# Reading a Helical Interface: Pairs of Mutations Against a PadR-Type Domain

The site poses a mixed chemical problem. It is a mostly helical surface whose exposed apolar side chains and prolines invite greasy contact, while lysines, aspartates and glutamates sit among them. A binder must cover the first group without burying charge, and meet the second with charges of opposite sign.

The target is a PadR N-terminal domain-containing protein, annotated as a transcription regulator, from Verrucomicrobiota. The binder is a 63-residue miniprotein. Nothing here has been measured in a laboratory: structures and effects alike are computed, and whether any design really binds is unknown.

Target sequence: MKVPSPTEFDLLSALGMREVSGRDLAKRYEEETGKSMSYGTLYTAMRRLKDGGWVTARDDEDGDRRVRYFKLSGAGATALPKLIKLQSDFALGEVVV

Starting binder sequence: MSVKEKVKRAFKIFLSLVKRISSEAAEEGSEEAAEEAKDLLEFLLLLFKRKLKKIFREAAKSQ

This is the structural model for those sequences.
């Protein structure tokens, strides 16, 4: 698997362990990071994560519209907790008072 | 905390984690452990770079 960029890591963290639509993923990303992300940028980043082995995508219908959903791949679900722990360990030095 | 102090603190944490990841891989000694350590160190470097950019960006906003 390819090491995610910081933005890609933030998207993986926002995605979590369940299947999420692109709209809901953008919403979670903004809630968690405080940064907005256009749908175009989100789908480009998620395509890179898919090509890197982190996520899978599927399309489904919601009325007359096609909706794209994302979830962690099996390898992604195994690897992501290790990256989250490393990020948490790095952050501990900043929050210790 | 000054920019210098923030950078020094971030660098100390970075080095501490580099040492931990490297020691654990060396203790295990397998090719799989070495490859995982390489990936973790690459990610840690990205976190460190991100932290430095944030420190300098915030310092620039304080003028």
């Amino acid at each position: 698997m390819k090491v995610p960029s910081p933005t890609e890591f933030d998207l993986l963290s926002a995605l979590g362990m369940r299947e999420v639509s692109g709209r809901d993923l953008a919403k979670r990303y903004e809630e968690e990071t405080g940064k907005s992300m256009s749908y175009g940028t989100l789908y480009t980043a998620m395509r890179r994560l898919k090509d890197g082995g982190w996520v899978t995508a599927r399309d489904d219908e919601d009325g007359d519209r096609r909706v794209r959903y994302f979830k962690l791949s099996g390898a992604g679900a195994t690897a992501l907790p290790k990256l989250i722990k490393l990020q948490s360990d790095f952050a501990l030095g900043e929050v210790v008072v | 905390m000054s920019v210098k102090e923030k950078v020094k603190r971030a660098f100390k944490i970075f080095l501490s984690l580099v040492k931990r990841i490297s020691s654990e891989a060396a203790e295990e000694g397998s090719e799989e452990a070495a490859e995982e350590a390489k990936d973790l160190l690459e990610f840690l470097l990205l976190l460190f770079k991100r932290k430095l950019k944030k420190i300098f960006r915030e310092a620039a906003k304080s003028q």

Two binder helices meet the target. On helix 1, Ile13, Leu17 and Ile21 face the target's Phe90 and Leu86, with Arg20 paired to the target's Asp89. On helix 2, Phe43 sits among the target's Val3, Phe9 and Leu83, while Leu40, Leu44, Leu47 and Phe48 cover its Leu86, Gln87 and Phe90. Around them, binder Glu36, Arg50 and Lys51 form salt bridges with the target's Lys82, Asp10 and Glu94.

Each variant carries two mutations and is compared with the running best, which at first is the starting design. An effect therefore belongs to the pair unless another variant separates its members.

## 1. Tyrosine at 40, lysine at 50

This variant has tyrosine in place of Leu40 and lysine in place of Arg50, both on helix 2. Leu40 rests against the target's Leu86; Arg50 touches Pro6 and forms a salt bridge with Asp10.

The variant is a poorer predicted binder, and the running best is unchanged. Tyr40 now meets the target's Lys82 and Leu83 instead of Leu86, and Lys50 has only a faint contact with Asp10. A likely reason is that apolar cover of Leu86 and the charge pairing both shrink.

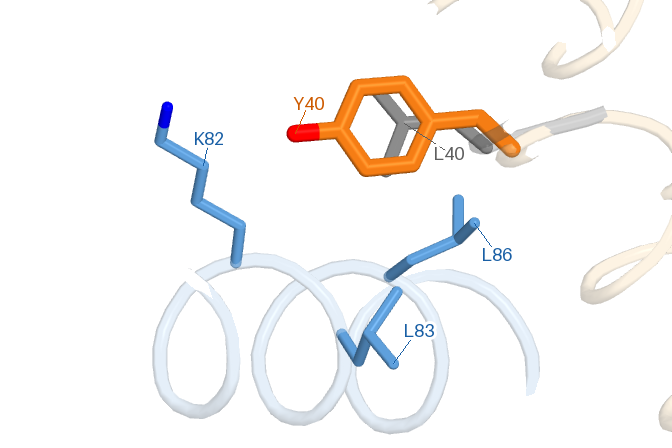
Close-up of tyrosine in place of Leu40 near the target's Lys82, Leu83 and Leu86, with the old side chain gray, the new one orange and target residues blue. Only one of the repeated predictions is pictured each time, with dashes for its possible hydrogen bonds; a bond that most other predictions lack is treated as absent in the text.

## 2. Phenylalanine at 9 and at 40

Here phenylalanine stands in place of Arg9 and also in place of Leu40. Arg9, on helix 1, hydrogen-bonds through its side chain to the backbone of the target's Gly93 and lies against Glu94. Leu40 again covers Leu86.

Predicted binding is weaker, so neither mutation is kept. Phe9 finds no lasting contact, and Phe40 moves to the target's Lys82 and Leu83, as tyrosine does. The loss of contact with Leu86 may contribute, but the pair does not reveal each mutation's share.

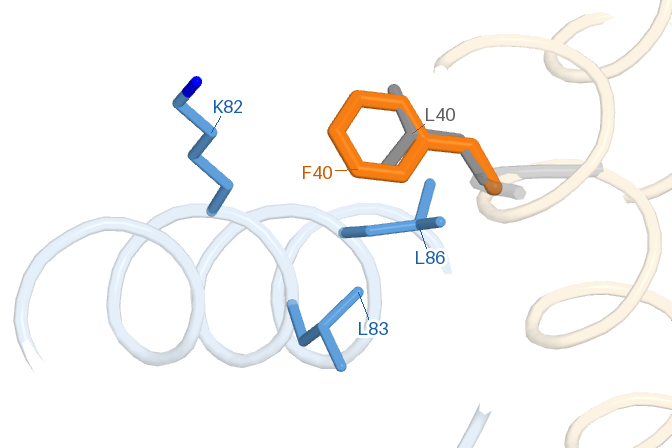
Close-up of phenylalanine in place of Leu40 near the target's Lys82, Leu83 and Leu86.

## 3. Glutamate at 17, isoleucine at 44

Glutamate replaces Leu17 on helix 1, and isoleucine replaces Leu44 on helix 2. Leu17 lies on the target's Asp89 and Phe90; Leu44 contacts its Leu86.

The calculation strongly disfavors this variant, and the running best stays. The model no longer places the binder reliably, so no new contacts can be read. One plausible reason is that glutamate brings a negative charge to a spot occupied by an aromatic ring and an aspartate.

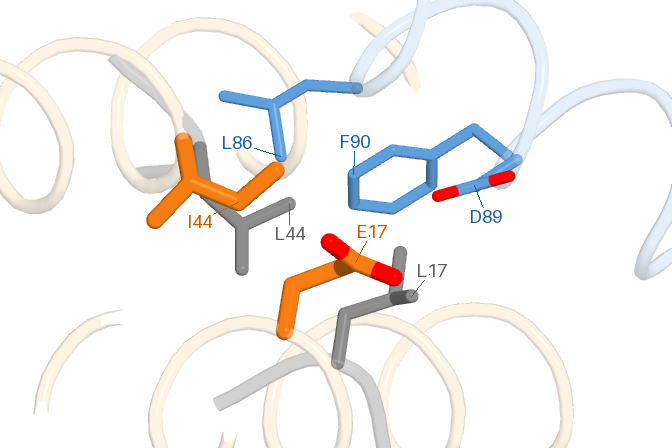
Close-up of glutamate in place of Leu17 and isoleucine in place of Leu44 near the target's Leu86, Asp89 and Phe90.

## 4. Tyrosine at 9, arginine at 48

The mutations are tyrosine in place of Arg9 and arginine in place of Phe48. Arg9 reaches the target's Gly93 backbone and Glu94, while Phe48 sits on its Phe90.

The pair is computed to be highly unfavorable and is dropped. Again there is no dependable placement from which to read contacts. Replacing an aromatic side chain with a charged one beside Phe90 probably costs apolar contact, though the tyrosine's part remains unknown.

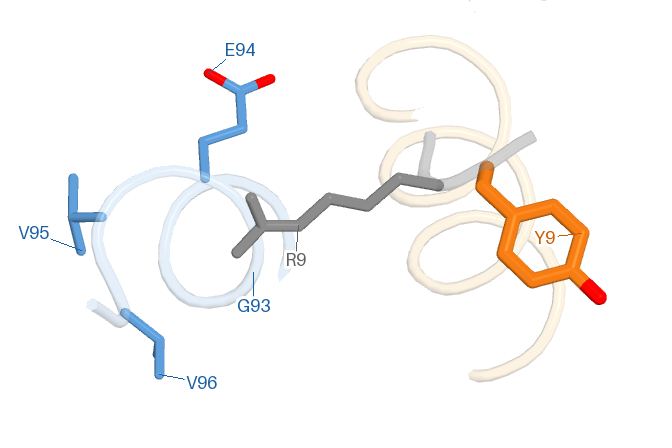
Close-up of tyrosine in place of Arg9, with the variant laid onto the earlier design's pose, near the target's Gly93, Glu94, Val95 and Val96.

## 5. Tyrosine at 14, glutamine at 20

Both mutations are on helix 1: tyrosine in place of Phe14, and glutamine in place of Arg20. Phe14 only grazes the target's Phe90. Arg20 pairs with Asp89 but also lies close to the like-charged Lys85.

The calculation sees almost no difference, and the running best is retained. Tyr14 keeps the same glancing contact, whereas Gln20 holds no steady one. Perhaps losing the attraction to Asp89 is offset by relief from Lys85.

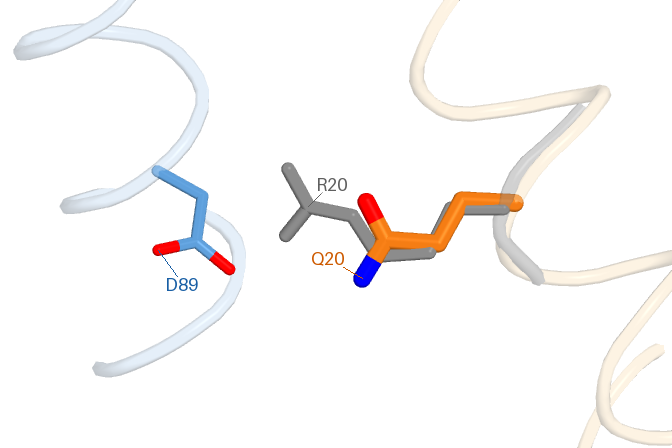
Close-up of glutamine in place of Arg20 near the target's Asp89.

## 6. Leucine at 13, glycine at 43

Leucine replaces Ile13, which touches the target's Phe90 and Gly93. Glycine replaces Phe43, which lies among the target's Val3, Phe9 and Leu83.

Predicted binding is much weaker, and both mutations are discarded. The binder's position becomes uncertain in the model, so contacts are not informative. Glycine has no side chain with which to fill the place of a phenylalanine, a likely contributor to the drop.

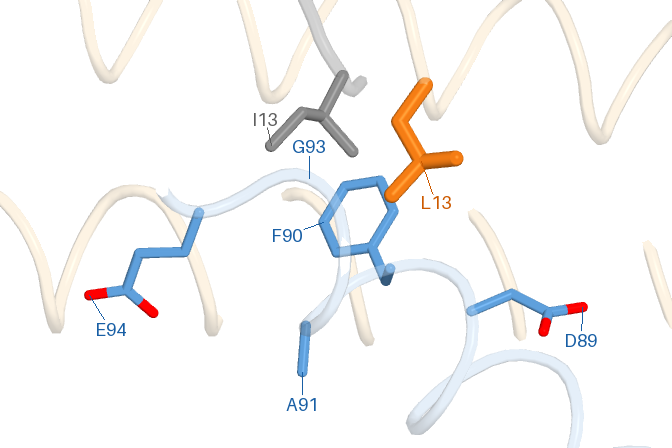
Close-up of leucine in place of Ile13 near the target's Asp89, Phe90, Ala91, Gly93 and Glu94.

## 7. Isoleucine at 40, proline at 42

This variant puts isoleucine in place of Leu40, the residue over the target's Leu86, and proline in place of Glu42, which touches the target's Val3.

It is a far poorer predicted binder than the running best, which stands. Ile40 has only a slight contact with Leu86. Pro42 still meets Val3, but the binder's Asp39 loses its own contact there. Proline fits poorly within a helix, which may explain much of the fall.

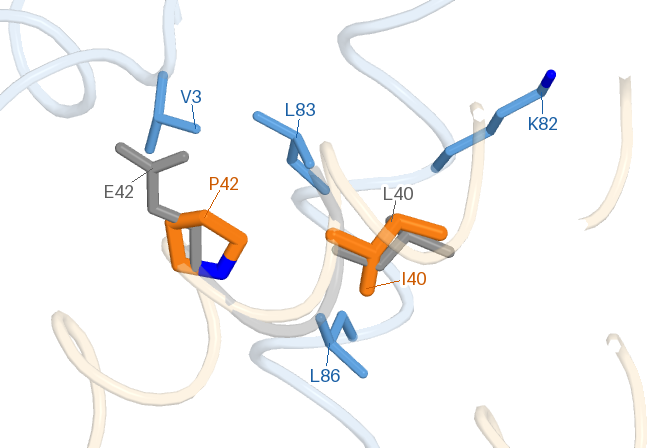
Close-up of isoleucine in place of Leu40 and proline in place of Glu42 near the target's Val3, Lys82, Leu83 and Leu86.

## 8. Glutamine at 36, alanine at 42

Glutamine takes the place of Glu36, which forms a salt bridge with the target's Lys82. Alanine takes the place of Glu42, beside the target's Val3.

The variant is disfavored by the calculation, and the running best does not change. Gln36 makes a hydrogen bond to Lys82, Ala42 has little contact with Val3, and the binder's Asp39 again leaves Val3. A neutral glutamine cannot supply the charge attraction that glutamate offers a lysine, which may be part of the cost.

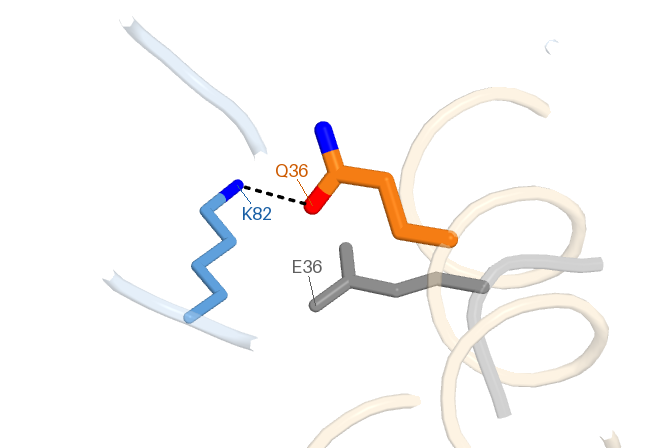
Close-up of glutamine in place of Glu36 near the target's Lys82.

## 9. Valine at 44, asparagine at 46

Valine replaces Leu44, which contacts the target's Leu86, and asparagine replaces Leu46, which contacts its Pro6.

This pair is predicted to bind about as well as the running best, and it is not carried forward. Val44 stays on Leu86, while Asn46 makes only light contacts with the target's Val3, Pro4 and Pro6. Elsewhere, binder Phe43 gains Leu86 and binder Leu17 loses Asp89. These small gains and losses may roughly cancel.

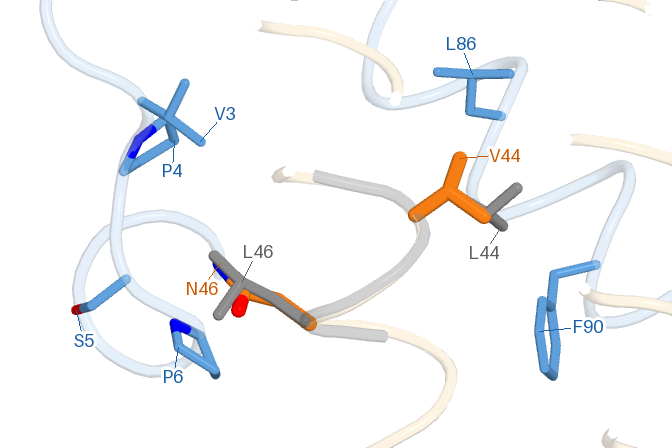
Close-up of asparagine in place of Leu46 and valine in place of Leu44 near the target's Val3, Pro4, Ser5, Pro6, Leu86 and Phe90.

## 10. Isoleucine at 44, glutamate at 48

Isoleucine replaces Leu44, on the target's Leu86, and glutamate replaces Phe48, on its Phe90.

The computed effect is strongly unfavorable, so the running best remains. The model gives no trustworthy arrangement of the new side chains. As with arginine at position 48, a charge stands where an aromatic ring met Phe90, and that mismatch is a reasonable suspect.

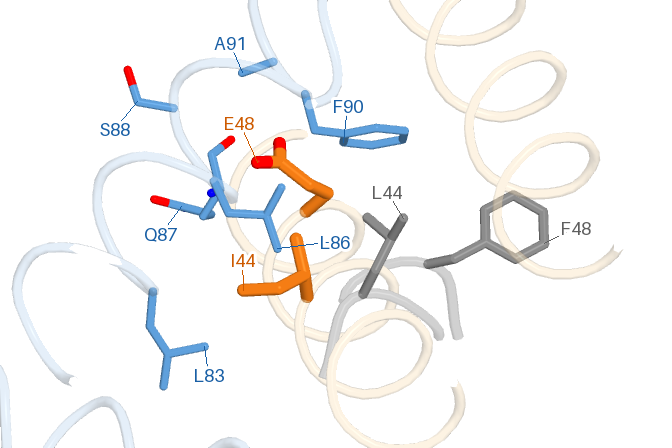
Close-up of isoleucine in place of Leu44 and glutamate in place of Phe48 near the target's Leu83, Leu86, Gln87, Ser88, Phe90 and Ala91.

## 11. Asparagine at 9, valine at 43

Asparagine stands in place of Arg9, which contacts the target's Gly93 and Glu94. Valine stands in place of Phe43, which contacts its Val3, Phe9 and Leu83.

This is a much poorer predicted binder, and neither mutation is adopted. Asn9 holds no steady contact. Val43 touches the target's Leu83 and Leu86 but gives up Val3 and Phe9. Valine is apolar yet smaller than phenylalanine, so it probably covers less of this patch.

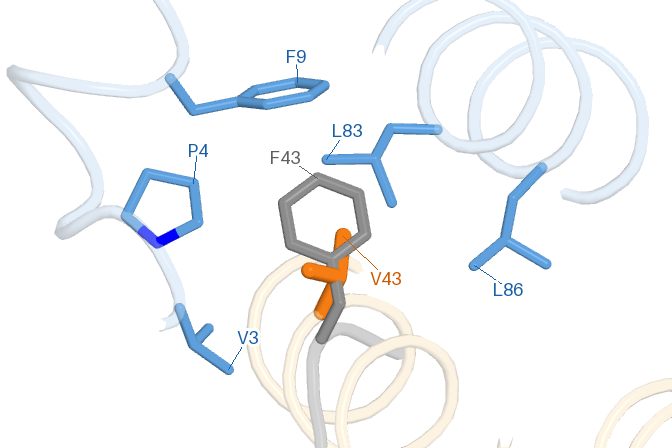
Close-up of valine in place of Phe43 near the target's Val3, Pro4, Phe9, Leu83 and Leu86.

## 12. Alanine at 13, methionine at 40

Alanine replaces Ile13, which touches the target's Phe90 and Gly93. Methionine replaces Leu40, which touches its Leu86.

Predicted binding is stronger. Ala13 and Met40 are both carried forward in the new running best. Ala13 keeps Phe90 and Gly93 and adds Glu94; Met40 keeps Leu86 and adds Lys82. The binder's Phe43 also gains the target's Pro4. Methionine's flexible apolar chain may help it to hold Leu86, but the benefit belongs to the pair.

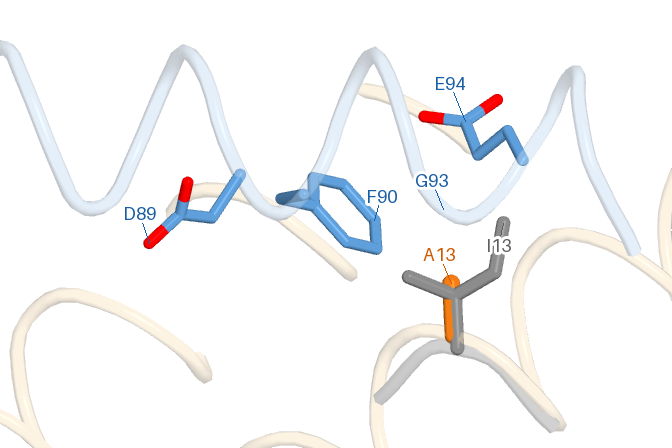
Close-up of alanine in place of Ile13 near the target's Asp89, Phe90, Gly93 and Glu94.

## 13. Glycine at 13, phenylalanine at 42

Starting from the new running best, glycine replaces Ala13, which contacts the target's Phe90, Gly93 and Glu94. Phenylalanine replaces Glu42, which contacts its Val3.

The change is computed to be neutral, or nearly so, and the running best is kept. Gly13 retains only a light touch on Phe90, Phe42 stays on Val3, and the binder's Leu17 loses Leu86. Extra apolar surface near Val3 might compensate for the lost contacts, but this pair cannot show it.

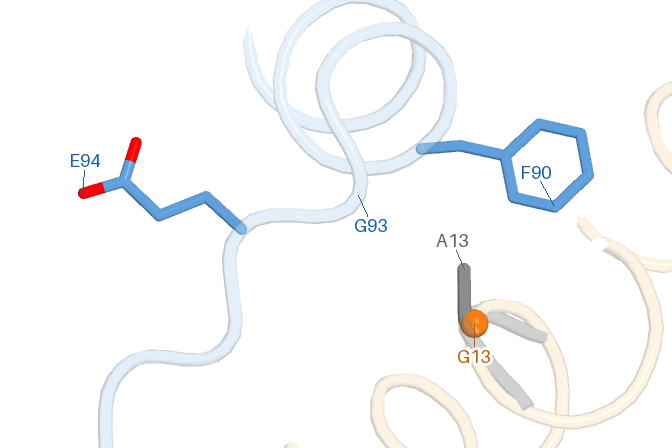
Close-up of glycine in place of Ala13 near the target's Phe90, Gly93 and Glu94.

## 14. Methionine at 13, phenylalanine at 46

Methionine replaces Ala13, with its contacts to the target's Phe90, Gly93 and Glu94. Phenylalanine replaces Leu46, which lies on its Pro6.

The calculation heavily disfavors the variant, and Ala13 and Leu46 stay. Met13 keeps Phe90 and Gly93, and Phe46 keeps Pro6. Binder Leu47 gains Leu86, but binder Glu42, Phe43 and Arg50 lose Val3, Pro4 and Pro6 respectively. Two larger side chains may disturb their neighbors, although these contacts do not fully account for so large a fall.

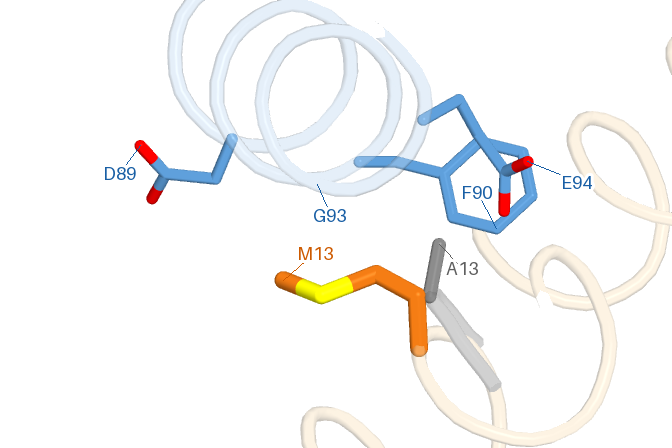
Close-up of methionine in place of Ala13 near the target's Asp89, Phe90, Gly93 and Glu94.

## 15. Methionine at 47, arginine at 51

Methionine replaces Leu47, which contacts the target's Gln87 and Phe90. Arginine replaces Lys51, which touches Phe90 and Glu94 and forms a salt bridge with the latter.

The pair is computed to be favorable, and Met47 and Arg51 join the running best. Met47 keeps Gln87, trades Phe90 for Pro6 and Phe9, and Arg51 preserves all of lysine's contacts. The binder's Met40 loses Lys82. Methionine's new apolar contacts are a possible source of the gain, while arginine conserves the needed positive charge.

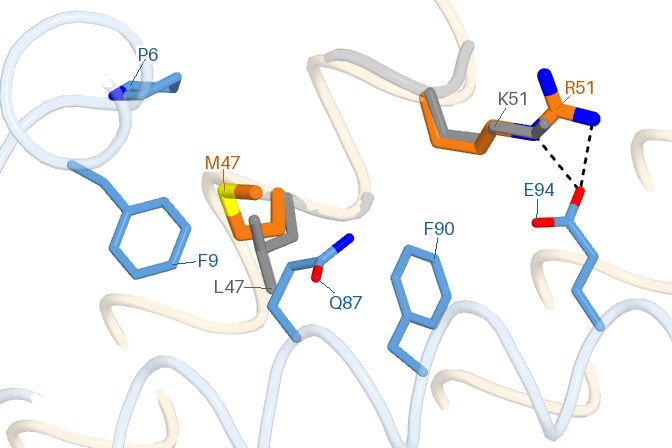
Close-up of methionine in place of Leu47 and arginine in place of Lys51 near the target's Pro6, Phe9, Gln87, Phe90 and Glu94.

## 16. Histidine at 43, tryptophan at 51

Histidine replaces Phe43, now among the target's Val3, Pro4, Phe9 and Leu83. Tryptophan replaces Arg51, which lies on Phe90 and pairs with Glu94.

Predicted binding is far weaker, and the running best is unaltered. The model cannot settle the binder's placement. Histidine is more polar than phenylalanine in an apolar patch, and tryptophan has no charge to offer Glu94; either could contribute.

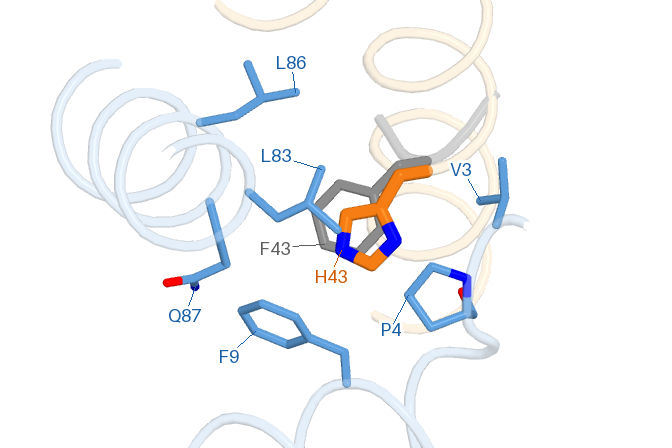
Close-up of histidine in place of Phe43, with the variant laid onto the earlier design's pose, near the target's Val3, Pro4, Phe9, Leu83, Leu86 and Gln87.

## 17. Glutamine at 9, serine at 50

Glutamine replaces Arg9, which in this running best has only slight contacts with the target's Glu94, Val95 and Val97. Serine replaces Arg50, which touches Pro6 and forms a salt bridge with Asp10.

This variant is a poorer predicted binder, and both arginines stay. Gln9 keeps a faint contact with Glu94. Ser50 still meets Pro6 but not Asp10, and binder Met47 exchanges Phe9 for Phe90. Serine is uncharged, so the lost pairing with Asp10 is a likely factor.

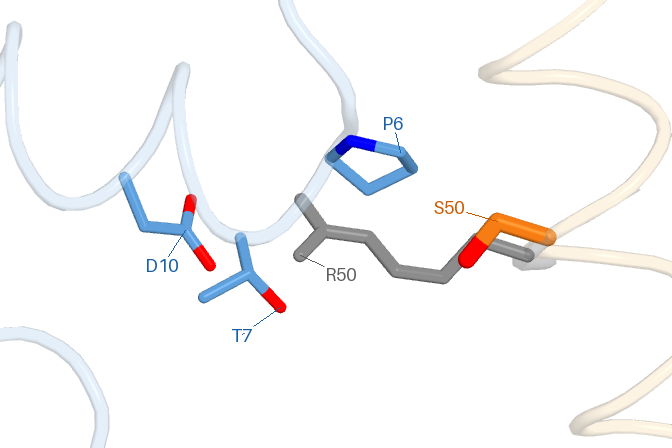
Close-up of serine in place of Arg50 near the target's Pro6, Thr7 and Asp10.

## The design that emerges

The overall best design carries Ala13, Met40, Met47 and Arg51, and is predicted to bind far better than the starting design.

Final binder sequence: MSVKEKVKRAFKAFLSLVKRISSEAAEEGSEEAAEEAKDMLEFLLLMFKRRLKKIFREAAKSQ

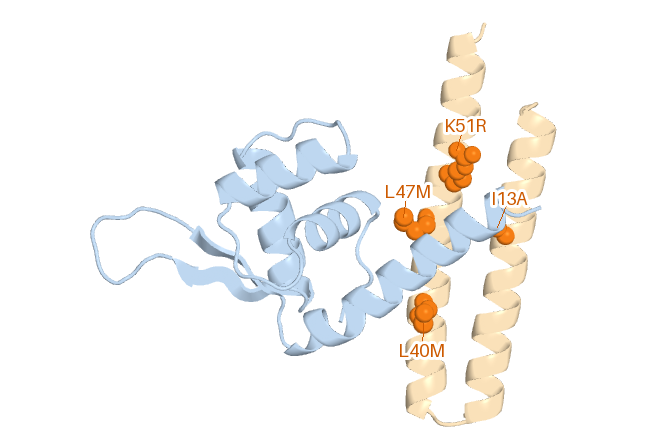
The whole final complex, with the target pale blue, the binder pale orange and the side chains that differ from the start shown as orange spheres.

## What this target wants from a binder

The predictions favor an apolar core on helix 2. Phenylalanine at 43 serves the target's Val3, Pro4, Phe9 and Leu83; glycine, valine and histidine there all appear in strongly disfavored pairs. Phenylalanine at 48 suits the target's Phe90, and both charged replacements coincide with large losses. At 40, the favored side chain is flexible and apolar, keeping Leu86 in reach: methionine appears in a better pair, while tyrosine, phenylalanine and isoleucine appear in worse ones. Methionine at 47 also belongs to a favored pair.

On helix 1, leucine at 17 and a small residue at 13 look suitable. Alanine at 13 is in an improved pair and glycine in a neutral one, whereas leucine and methionine accompany large losses.

Around this core, the predictions favor matching charges: glutamate at 36 for Lys82, arginine at 50 for Asp10, and arginine or lysine at 51 for Glu94. The case for arginine at 20 is weaker, since glutamine there makes little difference in its pair. Avoid charge against Phe90, and proline within helix 2. Because the mutations always came in pairs, these are guides to side-chain choice, not proven effects of single residues.